# Mutational analysis of a minibinder against a cyclophilin-like domain

The target was a cyclophilin-like domain-containing protein from Lactobacillaceae, possibly represented here by a single domain.

Target sequence: MKKISIEVQGKLYLAELEESKVSNEIQEQLPLNLKLNRSGSNEYYNSLPKSIKATANGTSHVQPGYIYYFAGSNAFSLNFADLNISPYSVIEIGRIVDSSLIEVLINGPETIDIKITLL

The site combined strand residues of the target, including Glu43, Tyr45 and Phe70, with loops around Ser41, Ser51–Lys53, Ala71–Ser73 and Leu83–Val90. The starting binder was a helical protein of 92 residues.

Starting binder sequence: SEEREYAKLASIYGYMIRIADADMKFLDKHGDTEYYNKLKEKRDKLKNGKTVKELKKYAKELDKMAKKAHKKLKDDYGEDEDVKQHLKNTEN

Backbone model:
């Protein structure tokens, strides 16, 4: 696991990215400033500035506190709820370590600005 | 309840909307205004759906138009390596 900082609303939260081919290509794009859109009940997401060429097996059962990649739209996602998204699938790329960020996301607005930095 | 089913479907169909947004980006890159506008119309209807019945109806319409858009991208713009990668990513 590679430690990262996620800055939201001026506060820093600890998270981790996996050391996988997909995650490593995402890590090569860091630091990133992203405006994430809320998908109603489970996640904040937006597209990465550069495409990912690697692939991996995905899951349709998303879990709170996990970080996902959706290949269909080249999107980075912070997930905060349990949901079955079949027939779609996402690739696990990491997790939120500081669980207080999960509560921030659950109660958050329609959009948030984040900064993602390798530690 | 109707509210819980709506929220679940809106989240799931959000993935279909994201794929359509990527399709529109590539159609726009290649100046295909006709397919861009056709896809945008169906994408916007789904995004603005207010009921479970509307979400299901508009998702079927968007899926049908998205299949046409993917064929168009493959047939006319398939030499673009970014289009190739996008289409590969959406096949599964």
């Amino acid at each position: 696991m590679k430690k990262i900082s996620i800055e939201v609303q001026g506060k820093l939260y600890l998270a981790e990215l996996e050391e996988s081919k997909v995650s490593n290509e995402i890590q090569e794009q860091l630091p990133l400033n992203l405006k994430l859109n809320r998908s109603g009940s489970n996640e904040y997401y937006n597209s990465l500035p550069k495409s990912i060429k690697a692939t991996a097996n995905g899951t349709s059962h998303v879990q709170p506190g996990y970080i996902y990649y959706f290949a269909g739209s080249n999107a980075f996602s912070l997930n905060f709820a349990d949901l079955n998204i079949s027939p779609y699938s996402v690739i696990e790329i990491g997790r939120i370590v500081d669980s207080s960020l999960i509560e921030v996301l659950i109660n958050g607005p329609e959009t948030i600005d984040i900064k993602i930095t390798l530690l | 309840s109707e509210e819980r089913e709506y929220a679940k479907l809106a989240s799931i169909y959000g993935y279909m909307i994201r794929i359509a947004d990527a399709d529109m980006k590539f159609l726009d890159k290649h100046g295909d205004t006709e397919y861009y506008n056709k896809l945008k119309e169906k994408r916007d209807k789904l995004k603005n759906g207010k009921t479970v019945k509307e979400l299901k109806k508009y998702a079927k319409e968007l899926d049908k138009m998205a299949k046409k858009a993917h064929k168009k991208l493959k047939d006319d713009y398939g030499e673009d390596e970014d289009v190739k990668q996008h289409l590969k990513n959406t096949e599964n």

It met the target through Ile12, Tyr15, Arg18 and Ile19 on helix 1 and Asn89 on helix 4. Each candidate was made from the best design so far, called the template, and compared with it. All structures and binding effects described here were computed, not observed.

## Candidate 1: Y15R

Binder Tyr15, on helix 1, hydrogen-bonded to the target's Glu43 and rested against Phe70, Ile85, Tyr88 and Val90. Its replacement by arginine ranked lower than the starting design.

Arg15 formed a salt bridge with Glu43 and still met Phe70 and Tyr88, but lost Ile85 and Val90. Binder Arg18 also left Phe70, while Arg4 gained a salt bridge with target Asp82. The new charge pairs apparently did not compensate for removing an aromatic ring from a largely hydrophobic patch.

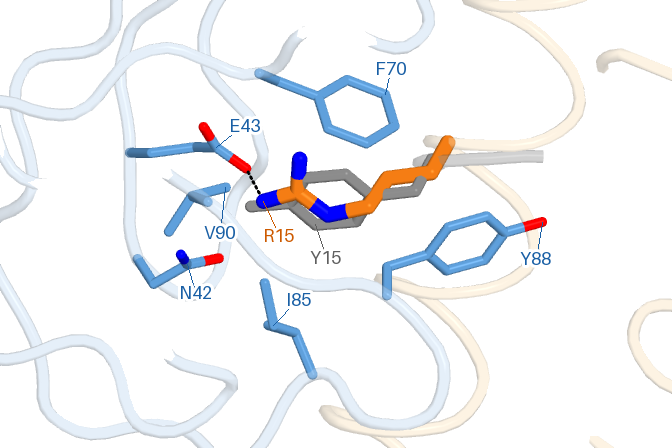
Y15R near target Glu43, Phe70, Ile85 and Tyr88, with the old side chain in gray, the new one in orange and target residues in blue. In every panel, a dashed line is a polar contact in that particular model; a bond that most other predictions lack is treated as absent in the text.

## Candidate 2: I12M+I19K

On helix 1, Ile12 touched target Tyr88, and Ile19 lay against Phe70, Gly72 and Tyr88. The double mutant underperformed in silico.

Met12 extended to Ile85 and Ser86 as well as Tyr88, whereas Lys19 retained only Gly72. Elsewhere, binder Thr90 reached Gly72, Arg18 left Phe70, and Asn89 lost its hydrogen bond to the Ala71 backbone. Lost aromatic packing at position 19 was a plausible cause, but the two mutations were not separated.

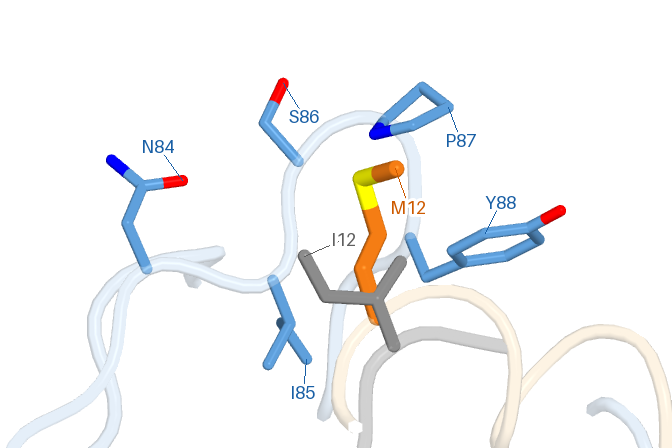
I12M beside target Ile85, Ser86 and Tyr88.

## Candidate 3: A7K+M65Q

Ala7, on helix 1, grazed target Ser41, while Met65, on helix 3, had no persistent contact with the target. This pair ranked higher and was carried forward as the template.

Neither new side chain engaged the target consistently. Binder Thr90 gained contact with Gly72, and Arg18 lost contact with Phe70. These shifts offered no clear explanation, and neither mutation could be credited alone.

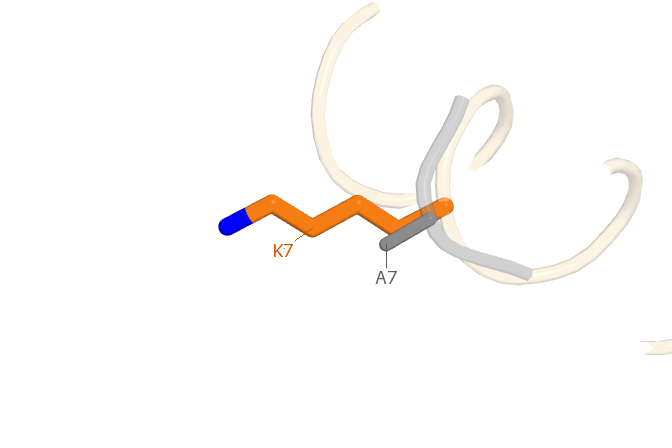
A7K, with no target residue near enough to be drawn.

## Candidate 4: S11N+Y15R

Ser11, on helix 1, lay at the fringe of target Ser39, Ser41, Asn42 and Leu83. Tyr15 bonded to Glu43 and contacted Phe70, Ile85 and Tyr88. Mutating both gave a lower-ranking candidate.

Asn11 settled against Leu83 and Arg15 paired with Glu43, but both Arg15 and Ile12 were left without contact with Ile85. The result resembled Y15R alone, so the contribution of S11N remained unknown.

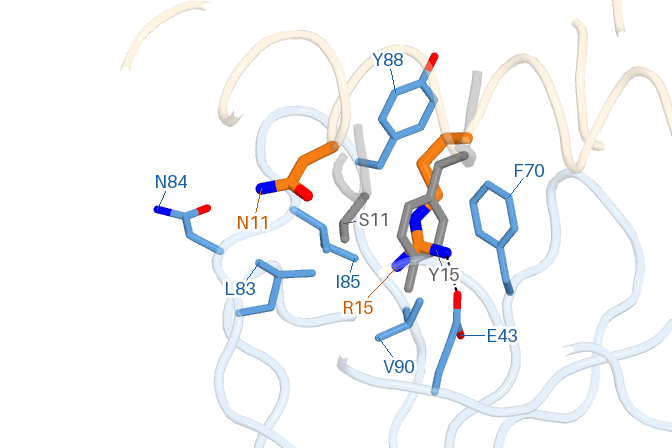
S11N+Y15R among target Glu43, Phe70, Leu83, Ile85 and Tyr88.

## Candidate 5: K88M

Binder Lys88, on helix 4, only brushed target Thr55. With methionine there, the candidate ranked about level with the template, which was retained.

Met88 made no lasting contact with the target. The position was probably too peripheral for the loss of its charge to matter.

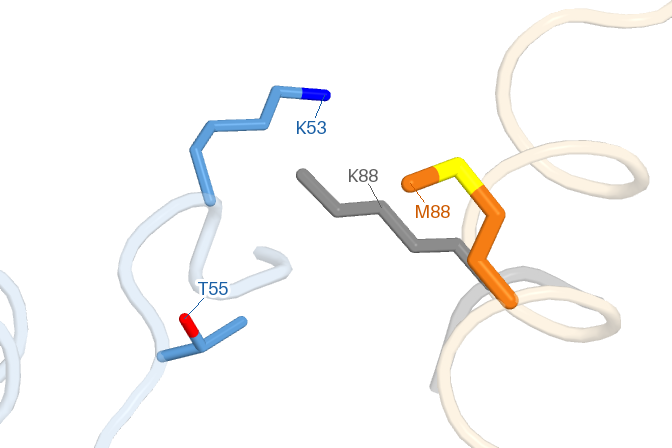
K88M near target Lys53 and Thr55.

## Candidate 6: I12A

In this template, Ile12 rested against both Ile85 and Tyr88 of the target. Truncation to alanine underperformed in silico.

Ala12 kept Ile85 but no longer reached Tyr88. Although alanine suits a helix, its methyl group was probably too small to cover this nonpolar surface.

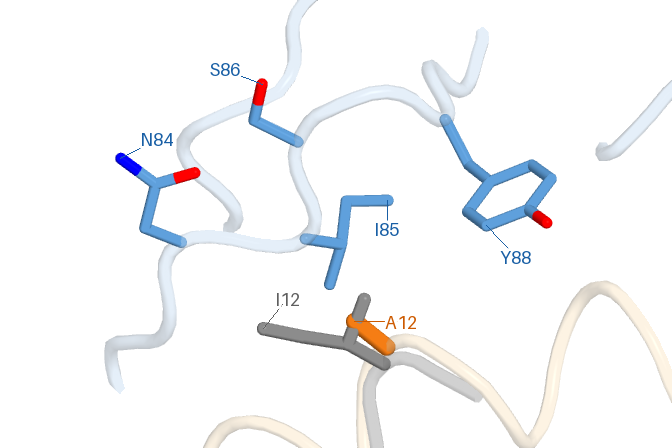
I12A beside target Ile85 and Tyr88.

## Candidate 7: Y15I

This mutation put an aliphatic residue in place of Tyr15, which bonded to target Glu43 and lay against Phe70, Ile85 and Tyr88. The candidate ranked far lower.

Ile15 touched the same hydrophobic residues but could not hydrogen-bond to Glu43, and binder Ile19 lost Gly72. Hydrophobicity alone therefore seemed insufficient. Tyrosine's advantage over both isoleucine and arginine probably lay in combining a flat ring with a polar tip.

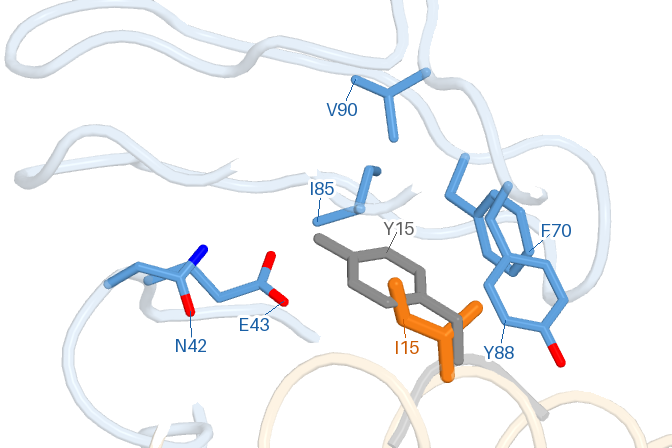
Y15I among target Glu43, Phe70, Ile85 and Tyr88.

## Candidate 8: Q85N

Binder Gln85, on helix 4, made only glancing contact with target Ile52 and Lys53. Shortening it to asparagine left the ranking essentially unchanged, and the template stood.

Asn85 skimmed Ser51 and Ile52, while Asn89 lost its hydrogen bond to the Ala71 backbone. Neither that bond nor the length of the amide side chain appeared to matter much.

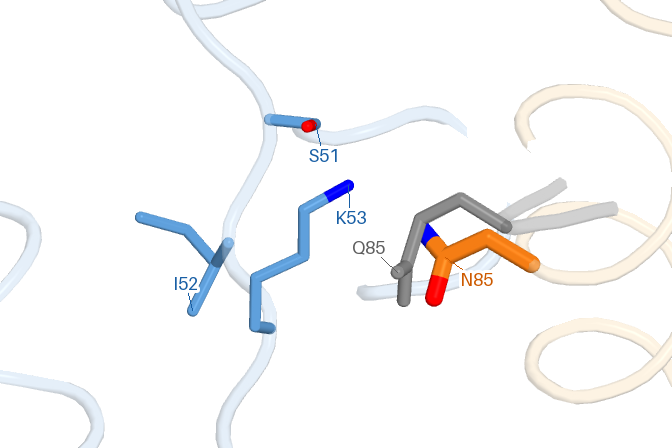
Q85N near target Ser51, Ile52 and Lys53.

## Candidate 9: I12Y

Ile12, in contact with target Ile85 and Tyr88, was enlarged to tyrosine. The resulting design ranked below the template.

Tyr12 kept both partners and added Pro87, and binder Arg18 regained Phe70. The broader contact did not account for the decline. Since alanine had also fared worse, the position may have required a particular size and shape.

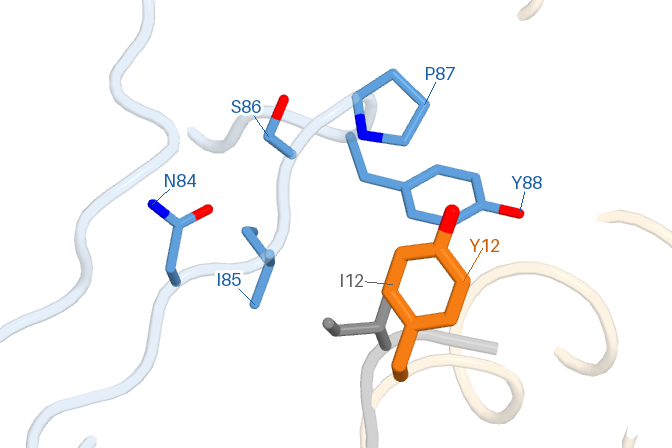
I12Y beside target Ile85, Pro87 and Tyr88.

## Candidate 10: Q85L

Gln85, at the margin of target Ile52 and Lys53, was changed to leucine. This candidate outperformed the template in silico and replaced it.

Leu85 made only light contact with Ser51, Ile52 and Lys53. Binder Ile12 lost target Ile85, and Asn89 lost its bond to Ala71, so the contacts did not explain the gain. Leucine may have stabilized helix 4 or suited the nonpolar stem of Lys53 better than either amide.

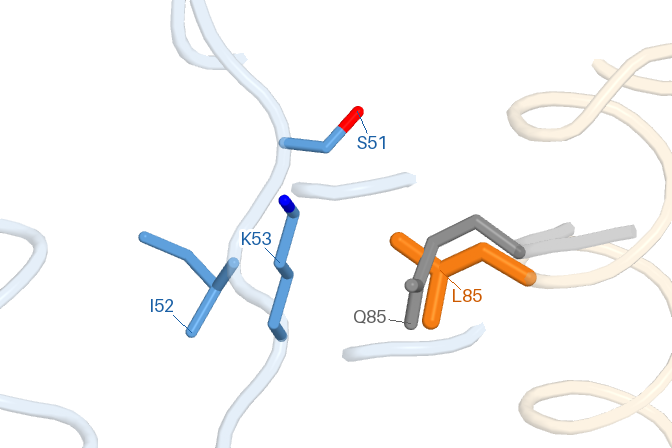
Q85L near target Ser51, Ile52 and Lys53.

## Candidate 11: I12P

Ile12 now touched only Tyr88 of the target. Proline at this position ranked lower.

Pro12 met Ile85 instead of Tyr88, and binder Ser11 gained contact with Leu83. Like the other replacements, proline presumably failed to reproduce the fit of isoleucine. It also lacks a backbone NH and may have strained helix 1.

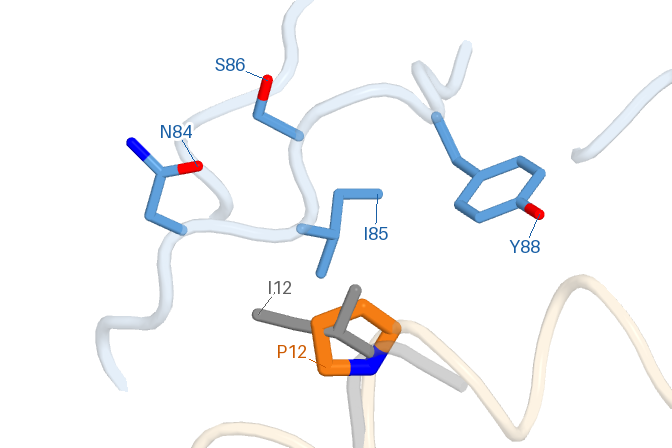
I12P beside target Ile85 and Tyr88.

## Candidate 12: Y15R

In the template carrying Leu85, Tyr15 still bonded to target Glu43 and contacted Phe70, Ile85 and Tyr88. Here arginine underperformed in silico by a wide margin.

Arg15 formed the Glu43 salt bridge and retained all of those hydrophobic partners. Touching the same residues was evidently not enough, perhaps because a flexible, charged chain is costly to bury where a rigid ring fits.

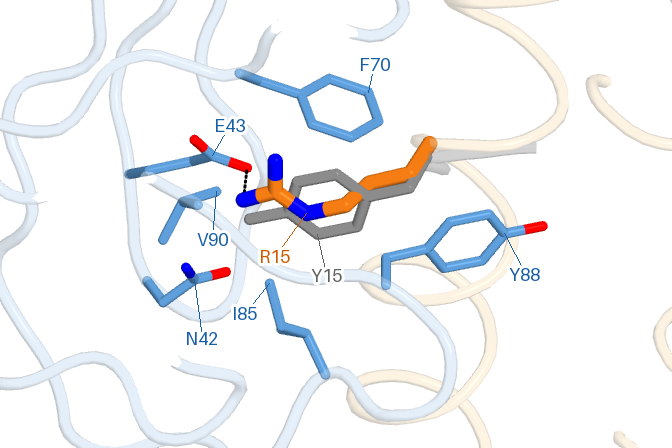
Y15R among target Glu43, Phe70, Ile85 and Tyr88.

## Candidate 13: D23K

Asp23, on helix 1, had no sustained contact with the target. Reversing its charge ranked higher, and the mutation entered the template.

Lys23 likewise stayed clear of the target. Binder Ser11 gained a hydrogen bond to Ser41, while Arg18 lost one to Ser39. The benefit was probably indirect, possibly through long-range electrostatics or the greater helix propensity of lysine.

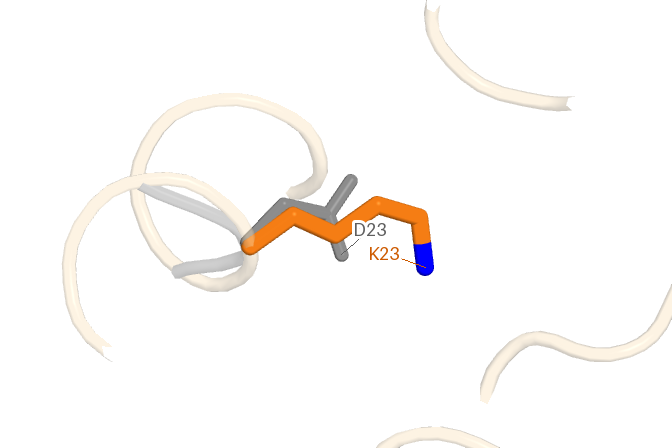
D23K, with no target residue within drawing distance.

## Candidate 14: D82N

Binder Asp82, on helix 4, lightly touched target Ser51. Its neutral counterpart, asparagine, performed comparably in silico and was not adopted.

Asn82 kept the same marginal contact, and binder Met16 came against Tyr88. The negative charge thus seemed dispensable.

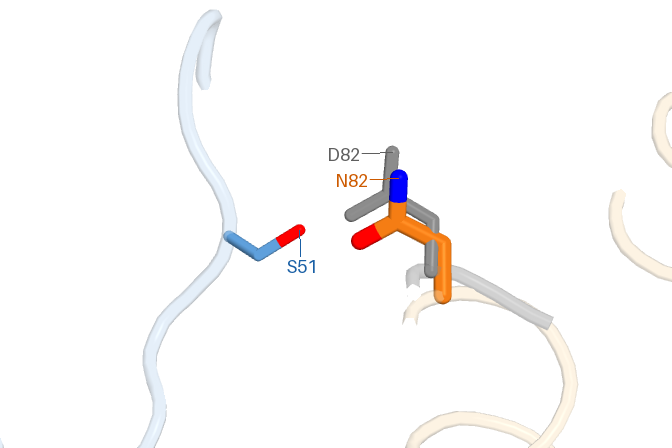
D82N near target Ser51.

## Candidate 15: K8H+N89Y

Lys8, on helix 1, grazed target Leu83, and Asn89, on helix 4, rested against Ala71. Together the two mutations ranked lower.

His8 brushed Leu83 and Asn84. Tyr89 kept Ala71 and hydrogen-bonded to the backbone of Ile52, Lys53 and Ala54, while binder Asp82 bonded to Ser51. These added bonds left the decline unexplained, and it could not be assigned to either mutation.

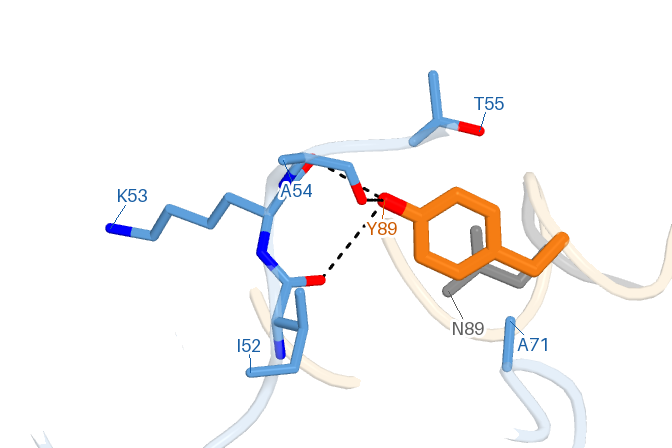
N89Y beside target Ile52, Lys53, Ala54 and Ala71.

## Candidate 16: I19L

Ile19, which lay against target Phe70, Gly72 and Tyr88, was exchanged for its isomer leucine. The candidate underperformed in silico.

Leu19 had the same partners. Binder Met16 gained Tyr88, but Thr90 lost Gly72. Moving the side-chain branch may have altered the fit enough to shift the neighboring helix 4, although the contacts gave only weak evidence for this.

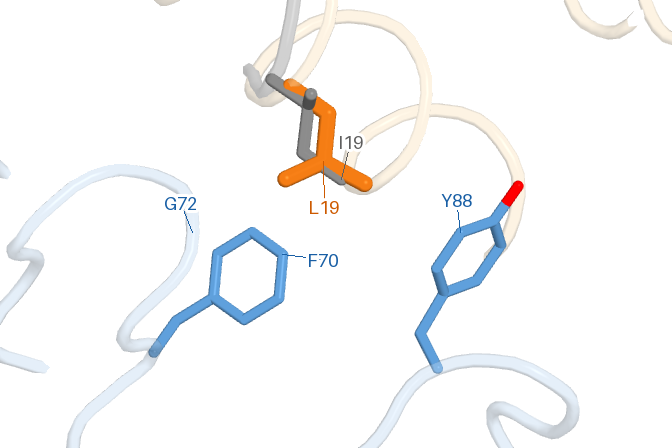
I19L against target Phe70, Gly72 and Tyr88.

## Candidate 17: D82S

Asp82, with its slight contact with target Ser51, was shortened to serine. The two designs ranked about equally, so the template was kept.

Ser82 no longer touched the target reliably. Binder Arg18 regained a hydrogen bond to Ser39, and Ser11 lost its bond to Ser41. As with asparagine, the result suggested a tolerant edge position.

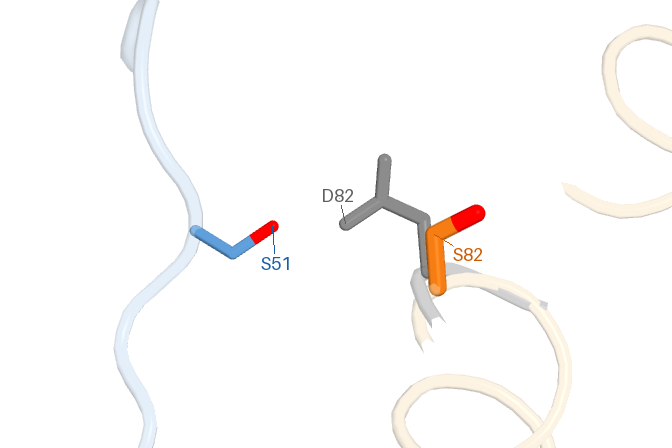
D82S near target Ser51.

## Candidate 18: Y15R

In the template carrying Lys23, Tyr15 retained its bond to target Glu43 and its contacts with Phe70, Ile85 and Tyr88. The arginine variant ranked far below it.

Arg15 again kept these partners, with a salt bridge to Glu43. Binder Ser11 switched its hydrogen bond from Ser41 to Asn42, and Arg18 bonded to Ser39. The recurring penalty suggested that the preference for tyrosine belonged to the site itself, whatever the template.

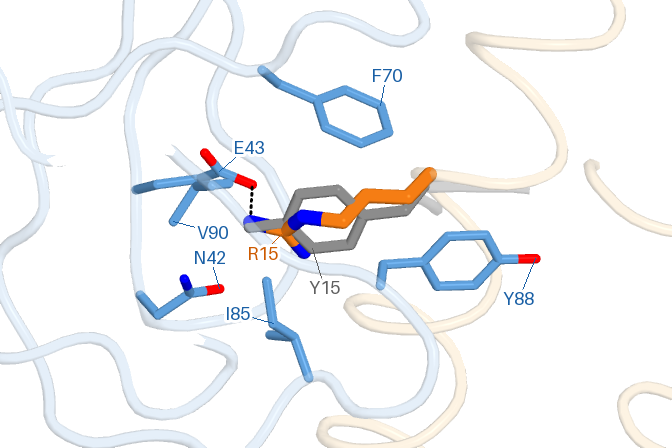
Y15R surrounded by target Glu43, Phe70, Ile85 and Tyr88.

## Candidate 19: R18Q

Arg18, on helix 1, formed a salt bridge with target Glu43 and lay against Tyr45. Glutamine outperformed it in silico and was carried forward.

Gln18 hydrogen-bonded to Glu43 and Ser73 and fitted against Tyr45, Phe70 and Ser73. Binder Tyr15 moved its hydrogen bond from Glu43 to Asn42 while staying in contact with Glu43. Ile12 regained Ile85, and Ser11 lost its bond to Ser41. The shorter, neutral amide probably fitted this mixed polar and aromatic surface more closely than arginine.

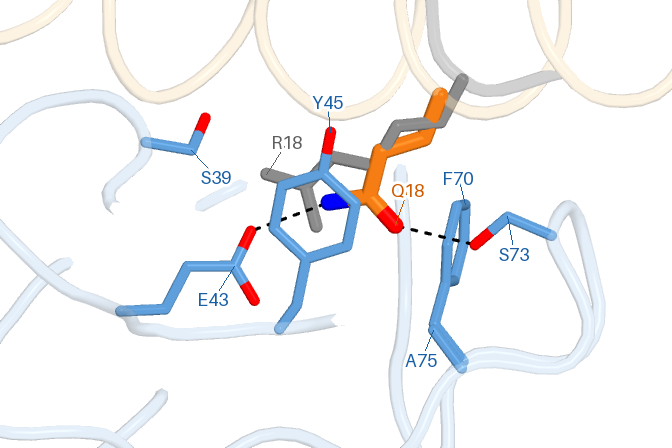
R18Q among target Glu43, Tyr45, Phe70 and Ser73.

## Final design

The best design was candidate 19, carrying A7K+R18Q+D23K+M65Q+Q85L. It ranked far higher than the starting binder, and its interface was predicted with confidence.

Final binder sequence: SEEREYKKLASIYGYMIQIADAKMKFLDKHGDTEYYNKLKEKRDKLKNGKTVKELKKYAKELDKQAKKAHKKLKDDYGEDEDVKLHLKNTEN

In the final model, helix 1 held the central contacts, with Ser11 hydrogen-bonded to the target's Ser41 backbone, a bond that had come and gone between models. On helix 4, Asp82 bonded to Ser51 and His86 to the Gly72 backbone, while Leu85, Asn89 and Thr90 rested against Lys53, Ala71 and Gly72, respectively.

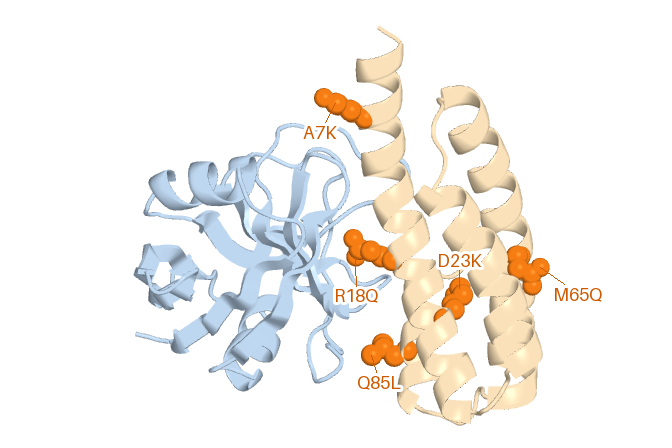
The final complex, with the target in pale blue, the binder in pale orange and side chains that differ from the start as orange spheres.

## Requirements of the target

The predictions favored an interface carried by binder positions 12, 15, 18 and 19. Tyrosine was preferred at 15, with its ring against target Phe70, Ile85 and Tyr88 and its hydroxyl near Asn42 or Glu43. Isoleucine was preferred on either side, at 12 against Ile85 and Tyr88 and at 19 against Phe70, Gly72 and Tyr88. At 18, the models favored a neutral amide linking Glu43 and Ser73.

Away from this core, leucine at 85, lysine at 23 and the Lys7 and Gln65 pair were favored for less certain reasons, while binder positions 82 and 88 tolerated the changes tried. The predictions argued against arginine or isoleucine at 15, smaller or bulkier residues or proline at 12, and even leucine at 19. They also disfavored pursuing a salt bridge to Glu43 at the expense of a close fit to the surrounding aromatic surface.